Researcher: The target is the YfcL protein from Alteromonadaceae, possibly a single domain of it: MMMNFEQYCAAIEAAFDATVEQGSDDELFMAGYLHGHFSLVVARCELDASLTITALQSAMQESLQQAFEKGELDGDDQQQVQRFWLGLQPA

The starting binder is an antibody Fv: VH: QVQLQESGPGLVKPSETLSLTCTVSGGSIRGFSWSWVRQPPGKGLEWIGYISFGGTTDYNPSLKSRLTISVDMSKSQFSLTLSSATAADTAVYYCARGLVPFIPHGLAYWGQGTLVTVSS VL: DIVMTQSPLSLPVTPGEPASISCRSSQSLLVSFGLNLLAWYLQKPGQSPQLLIYLGFKRASGVPDRFSGSGSGTDFTLKISRVEAEDVGVYYCMQSLQAPFTFGQGTRLEIK

A model of the two together, with the target as the first chain:
């Protein structure tokens, strides 16, 4: 069952919305942090006309790694954010 | 749909405290940043400040010494107080929500605005 | 503070014709991925502002595709390909790179 880029982005947005309504305070922080990065990555994919799930996922990892290298989050928070992102992915 | 509604006194005496509340309905107050913006009659828009989830605030420096923004999760409300009001504080006050929680790309949802007049 | 300067401040247009509004910032609004923290709002008469464009180019939900944003760094443009009567109002650009977030002075678009 293959999703297109638009369907994938909608599923990720729905997962962010669910976290806002149902998540713990820690999950809200992780979702908010990820949502910010996701919004920039989606916009970049749109500018580049690189509208594939693979391009988005690669850019997302690059975005997170650059932020981690700047020291925005400690090591535990980095791991939690990464796990949370993987958990948001559609099946 | 998330809806925002400003409320509070329309008339404030000089030197008194201007107090406004924004009530959020049709969506969660959690997980977003919430802004106040004002517009003096016939003039442009001025950003006042915001409060994020977790209570972090950022204020326009021109108002910071007089300004408090706070959130009440149980009432789905956030509030503005501006002490020592002067005629220069006369404006339509808007509350607004950002598009995403931590990056302020733009203010996607706005209340209808409430006029506050500071006058004797 | 980042100063936002709009031009023109008054823009009379004939319905069906294009319109263009300029916004300049006193410093670069560029962030990661070549994106800019620059938004455009329309305030129709008697209404609250509404978000039109964010990240310098991206249309907000429900905004017609006759609206487009362009530019990068310090120079930005909002274009309306064919002005309609419902487009009248005051247009504001806003930077959200750093607090205090600041608006341009506004551009009043009117039907002549």
């Amino acid at each position: 069952m293959m999703m297109n880029f638009e369907q994938y982005c909608a599923a990720i947005e729905a997962a962010f919305d669910a976290t806002v309504e149902q998540g713990s305070d820690d999950e809200l922080f992780m979702a908010g942090y990820l949502h910010g990065h996701f919004s920039l990555v989606v916009a970049r994919c749109e500018l580049d006309a690189s509208l594939t799930i693979t391009a988005l996922q690669s850019a997302m990892q690059e975005s997170l790694q650059q932020a981690f290298e700047k020291g925005e989050l400690d090591g535990d928070d980095q791991q939690q954010v990464q796990r949370f992102w993987l958990g948001l992915q559609p099946a | 749909q998330v809806q925002l509604q400003e409320s509070g006194p329309g008339l404030v005496k000089p030197s008194e405290t201007l107090s406004l509340t924004c009530t959020v309905s049709g969506g969660s107050i959690r997980g977003f940043s919430w802004s106040w913006v004002r517009q003096p009659p016939g003039k442009g828009l001025e950003w006042i400040g915001y409060i994020s989830f977790g209570g972090t605030t950022d204020y326009n420096p021109s108002l910071k010494s007089r300004l408090t923004i706070s959130v009440d999760m149980s009432k789905s409300q956030f509030s503005l107080t501006l002490s020592s009001a002067t005629a220069a504080d006369t404006a339509v006050y808007y509350c607004a929500r950002g598009l995403v929680p931590f990056i302020p790309h733009g203010l996607a949802y706005w209340g209808q605005g409430t006029l506050v007049t500071v006058s004797s | 503070d980042i100063v936002m300067t709009q031009s023109p401040l008054s823009l009379p247009v004939t319905p069906g014709e294009p319109a263009s509004i300029s916004c300049r910032s006193s410093q670069s609004l560029l962030v990661s991925f070549g994106l800019n923290l620059l938004a455009w709002y329309l305030q129709k008469p008697g209404q609250s502002p509404q978000l039109l464009i964010y990240l310098g180019f991206k249309r907000a939900s429900g905004v017609p595709d006759r609206f487009s944003g362009s530019g990068s760094g310090t120079d930005f443009t909002l274009k309306i390909s064919r002005v309609e009567a419902e487009d009248v109002g005051v247009y504001y650009c806003m930077q959200s790179l750093q607090a205090p977030f600041t608006f341009g002075q506004g551009t009043r678009l009117e039907i002549k």

How does it sit?

Modeller: All structures and binding effects here are computed predictions, not experimental findings. H: and L: mark heavy- and light-chain residues, numbered sequentially along each chain; target residues have no prefix.

CDR-H3 lies against F29, G32, Y33, H35, G36, S39 and L40. H:R30 reaches G23, D25 and L28, while H:F53 also touches L28. The light chain covers the helical stretch from L40 to L47, along with S63.

Researcher: What does H:F102N + L:G34P do?

Modeller: It ranks lower than the start, which remains the incumbent. In CDR-H3, asparagine trades the ring's packing against F29, G32 and Y33 for a hydrogen bond to the G32 backbone. In CDR-L1, proline meets L47, but neighbouring L:F33 loses its packing. Either substitution could be responsible.

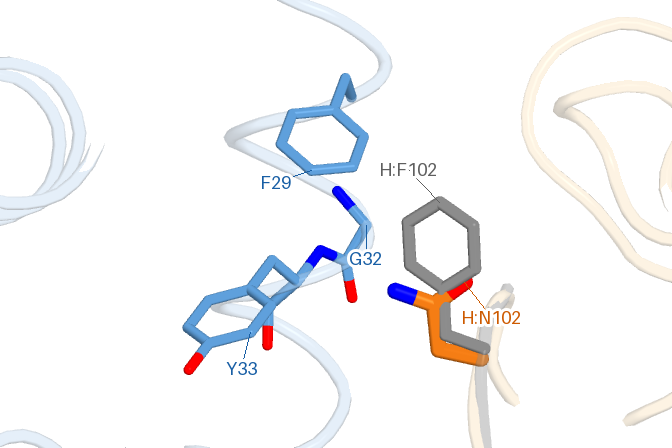
H:F102N beside F29, G32 and Y33, with the old side chain gray, the new one orange and target residues blue. Each close-up shows one of several predicted models, with close polar atoms joined by dashes; the description keeps to bonds found in a majority of the models.

Researcher: And H:R30Y?

Modeller: It is predicted to be severely damaging. This CDR-H1 arginine bonds to the G23 backbone, pairs with D25 and rests on L28. Tyrosine lacks its charge and flexibility, which may matter, but the variant has no reliable pose to inspect.

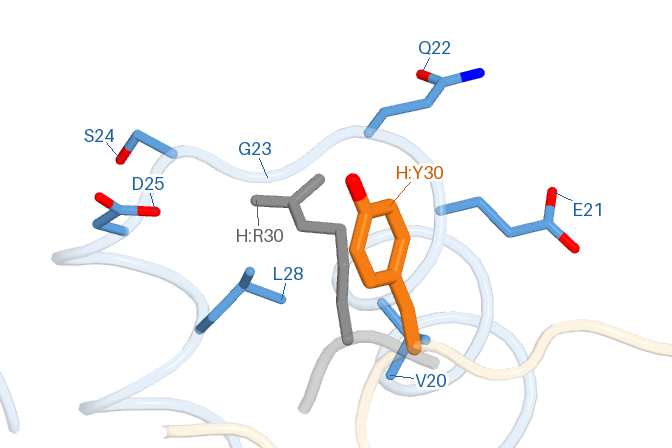
H:R30Y with target residues V20 through D25 and L28.

Researcher: What about H:F53Y + L:L35F?

Modeller: That step ranks far lower. It adds a hydroxyl to the CDR-H2 ring touching L28 and enlarges the CDR-L1 side chain against L40 and A43. Crowding is possible, but the placement is too uncertain to explain the result.

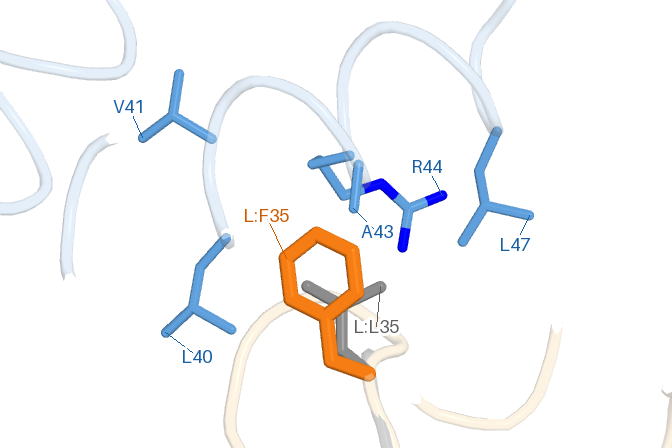
L:L35F laid onto the earlier design's pose, near L40, A43 and R44.

Researcher: And H:F53H + L:L35I, at the same positions?

Modeller: This pair is predicted to improve binding and becomes the incumbent. Histidine still touches L28, and isoleucine keeps an aliphatic contact with L40 and A43. Elsewhere, H:P101 and H:F102 gain V20, and the H:P101 backbone hydrogen-bonds to H35. Meanwhile H:R30 loses its D25 salt bridge, H:P101 leaves G32 and H:F102 leaves F29. The binder may settle more favourably, though neither substitution can be credited alone.

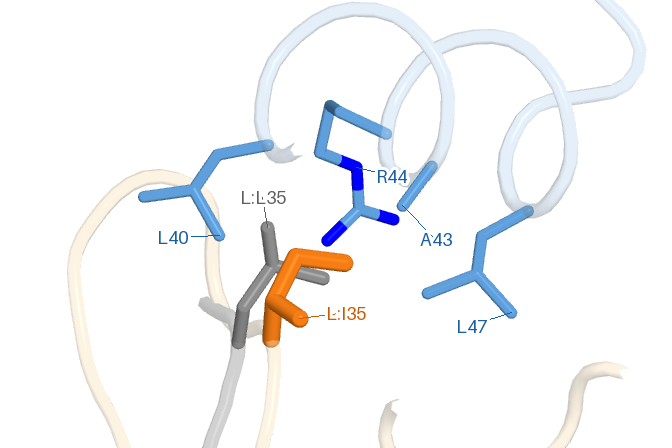
L:L35I among L40, A43, R44 and L47.

Researcher: With those carried forward, how does H:R30G fare?

Modeller: It ranks far lower. In the incumbent, arginine hydrogen-bonds to the backbones of V20 and G23 and leans on L28. Glycine only grazes V20, so removing the side chain probably removes an anchor.

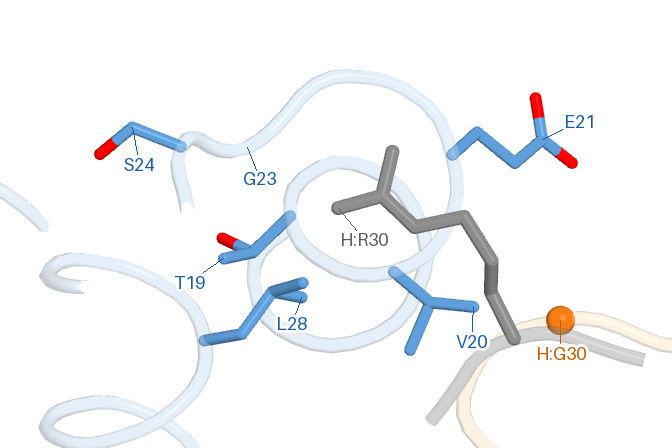
H:R30G near V20, G23 and L28.

Researcher: What happens with L:V31W?

Modeller: It is predicted to impair binding. Both side chains meet L40 from CDR-L1, so the large indole finds no new partner. H:P101 loses its bond to H35 and H:I103 its packing there, suggesting that the bulk shifts how CDR-H3 sits.

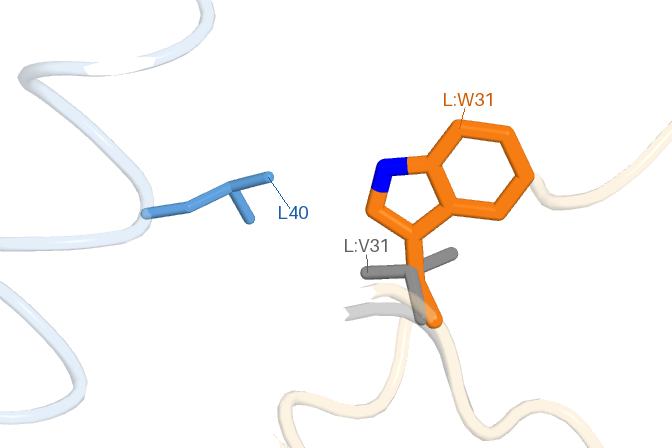
L:V31W beside L40.

Researcher: And H:F102D?

Modeller: It ranks lower. The incumbent's phenylalanine spreads across V20, L28, A31, G32 and H35, whereas aspartate merely brushes G32, Y33 and G36. Its neighbours also lose contacts with H35. A short, charged side chain seems ill suited to this largely nonpolar patch, despite added light-chain packing on L40 and E46.

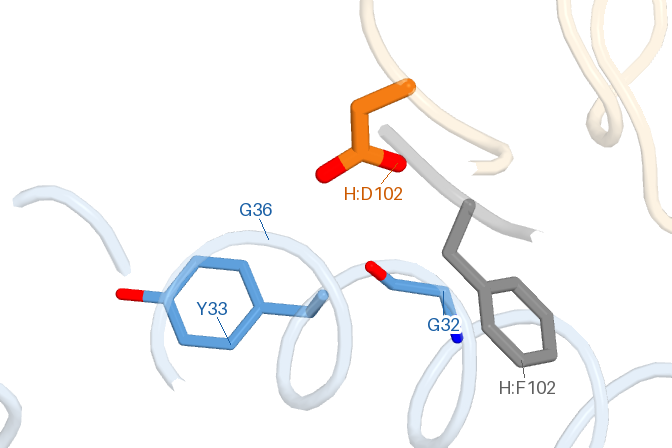
H:F102D near G32, Y33 and G36, with the old binder laid onto the new pose.

Researcher: What comes of H:G31F + L:F57Y?

Modeller: The combination is predicted to be very harmful. H:G31 in CDR-H1 scarcely reaches V20, while L:F57 in CDR-L2 lies against A43, E46 and L47. The new ring or the added hydroxyl might fit poorly, but no dependable pose emerges to show which.

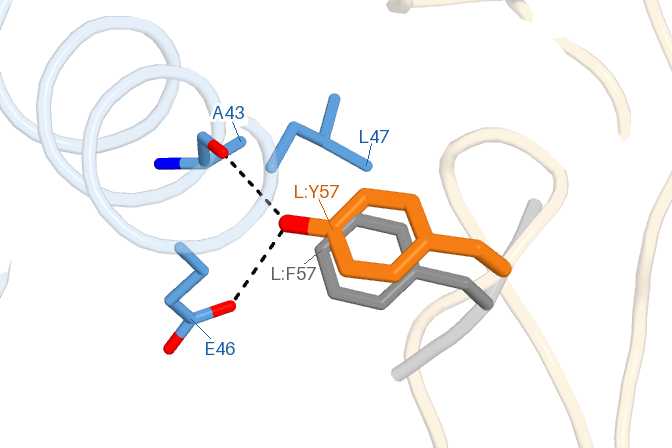
L:F57Y beside A43, E46 and L47.

Researcher: How about L:F33P?

Modeller: This step ranks far lower. Proline retains the backbone hydrogen bond and packing with R44, but gives up V41 and S63. H:I103 also slips off H35, and L:F57 off E46. The aromatic ring's reach appears important.

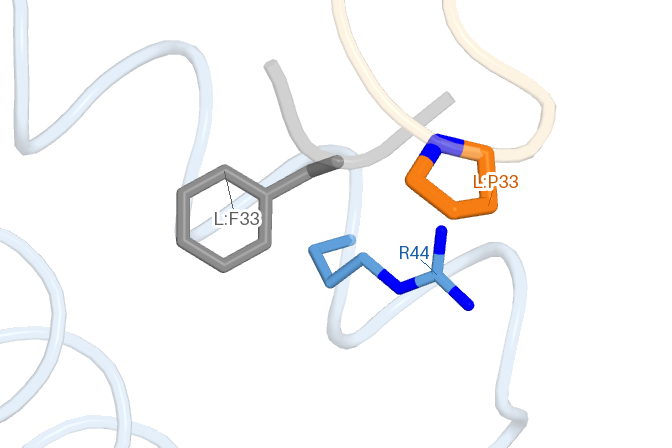
L:F33P beside R44, with the old binder laid onto the new pose.

Researcher: And H:V100S + H:I103Y?

Modeller: Together they are predicted to be damaging. Serine replaces valine's packing on H35 with a hydrogen bond, and tyrosine keeps G36 but loses H35. The bonds from H:P101 to H35 and H:H105 to S39 disappear, although H:R30 regains D25. Nonpolar cover over H35 may be worth more than the new polar contacts.

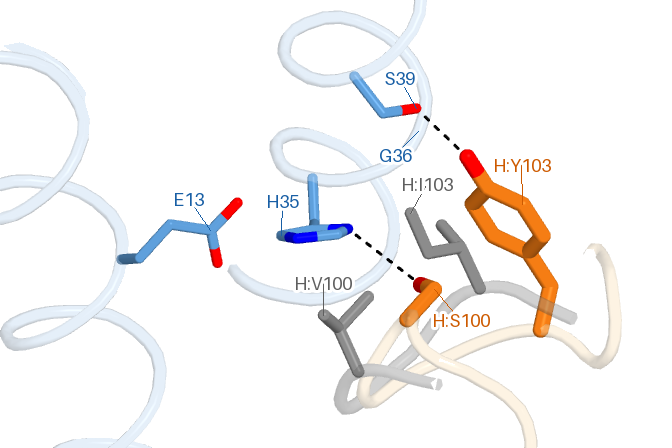
H:V100S + H:I103Y with E13, H35, G36 and S39.

Researcher: What does L:F33P + L:K58R give?

Modeller: A design that ranks far lower. Arginine preserves the CDR-L2 salt bridge to E46, while proline holds only its backbone bond to R44. Heavy-chain contacts also shift away from V20. Since proline alone fares badly, it is the likelier cause; arginine's own effect is unresolved.

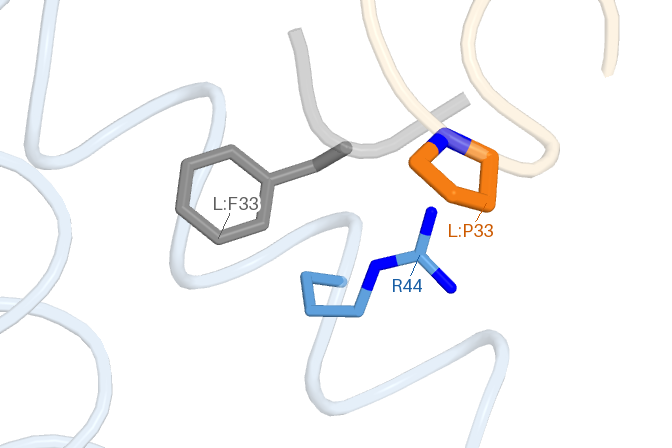
L:F33P and target R44, with the old binder superimposed on the new pose.

Researcher: And L:F57K?

Modeller: It is predicted to impair binding greatly. Lysine might in principle pair with E46, but it removes the flat ring covering A43 and L47. That loss is only a plausible explanation, as the binder cannot be placed with confidence.

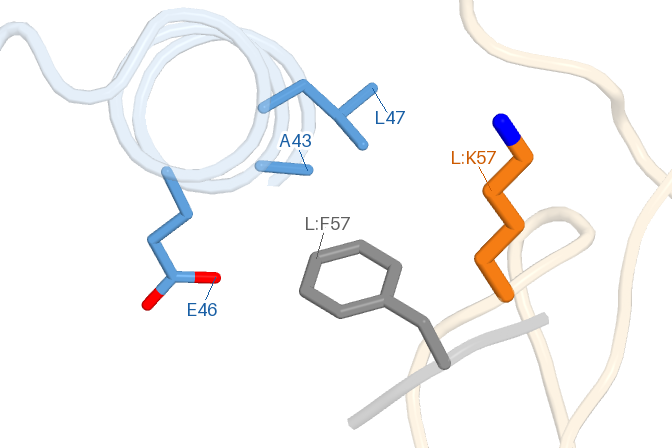
L:F57K near A43, E46 and L47.

Researcher: What about H:R30L + L:G34S?

Modeller: The pair ranks far lower. Leucine keeps L28, but its side chain cannot hydrogen-bond to V20 or G23. Serine, like glycine, only skims R44 and L47, and H:I103 loses H35. Given the other H:R30 variants, the missing arginine is the main suspect.

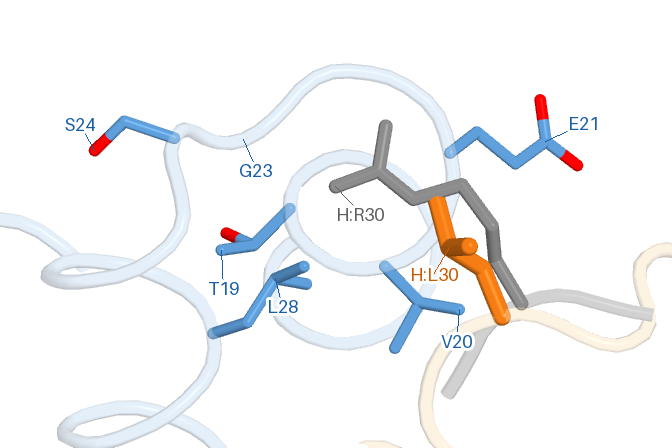
H:R30L with V20, G23 and L28.

Researcher: And H:R30V?

Modeller: That substitution is predicted to be highly damaging. Short, branched valine offers neither arginine's reach nor its hydrogen-bond donors. This fits the pattern here, though there is no trustworthy pose to confirm it.

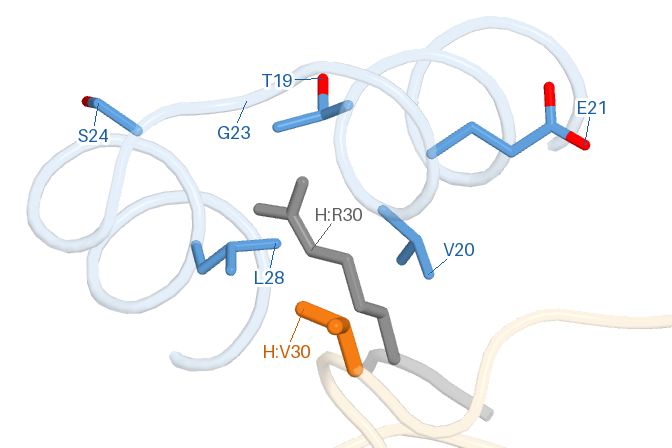
H:R30V beside V20, G23 and L28.

Researcher: How does L:F33W fare?

Modeller: It is predicted to be advantageous and becomes the incumbent. Tryptophan preserves the packing on V41, R44 and S63 and the backbone bond to R44, then extends to A59 and E62. It also hydrogen-bonds to S63, while the L:G34 backbone gains a bond to R44. The indole's broader face and NH donor probably suit this helical surface.

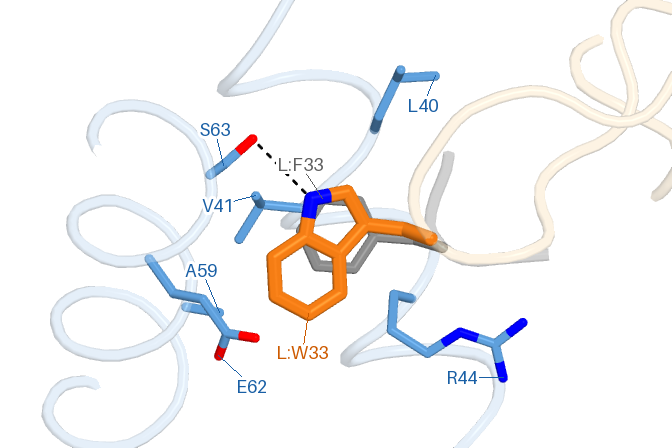
L:F33W among V41, R44, A59, E62 and S63.

Researcher: Which design is best overall?

Modeller: The one carrying H:F53H + L:L35I + L:F33W. It ranks far higher than the start and has a confidently predicted interface: VH: QVQLQESGPGLVKPSETLSLTCTVSGGSIRGFSWSWVRQPPGKGLEWIGYISHGGTTDYNPSLKSRLTISVDMSKSQFSLTLSSATAADTAVYYCARGLVPFIPHGLAYWGQGTLVTVSS VL: DIVMTQSPLSLPVTPGEPASISCRSSQSLLVSWGINLLAWYLQKPGQSPQLLIYLGFKRASGVPDRFSGSGSGTDFTLKISRVEAEDVGVYYCMQSLQAPFTFGQGTRLEIK

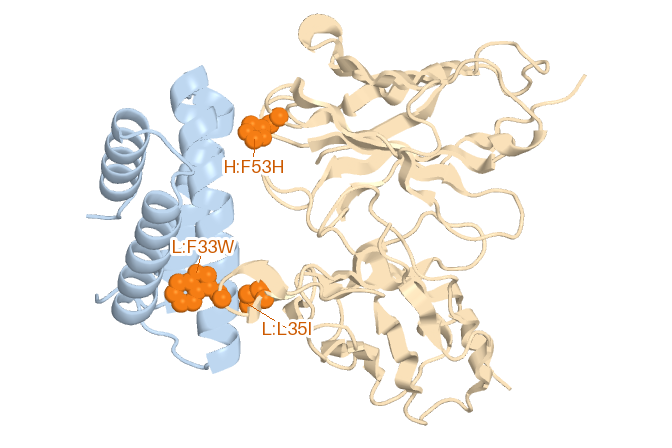
The final complex, with the target pale blue, the binder pale orange and the side chains of H:F53H, L:L35I and L:F33W as orange spheres.

Researcher: What does this target want from a binder?

Modeller: The predictions favour arginine at H:30, bonding to the V20 and G23 backbones, and a nonpolar CDR-H3, with H:F102 across V20, L28, A31 and G32 and its neighbours around H35. On the light chain they favour tryptophan at L:33, reaching from V41 to S63, phenylalanine at L:57 over A43 and L47, and compact aliphatic residues at L:31 and L:35 against L40. A positive charge at L:58 pairs with E46. H:H53 and L:I35 are supported only together.

They argue against replacing H:R30, putting charge at H:102 or L:57, shrinking L:33 to proline, or enlarging L:31 to tryptophan.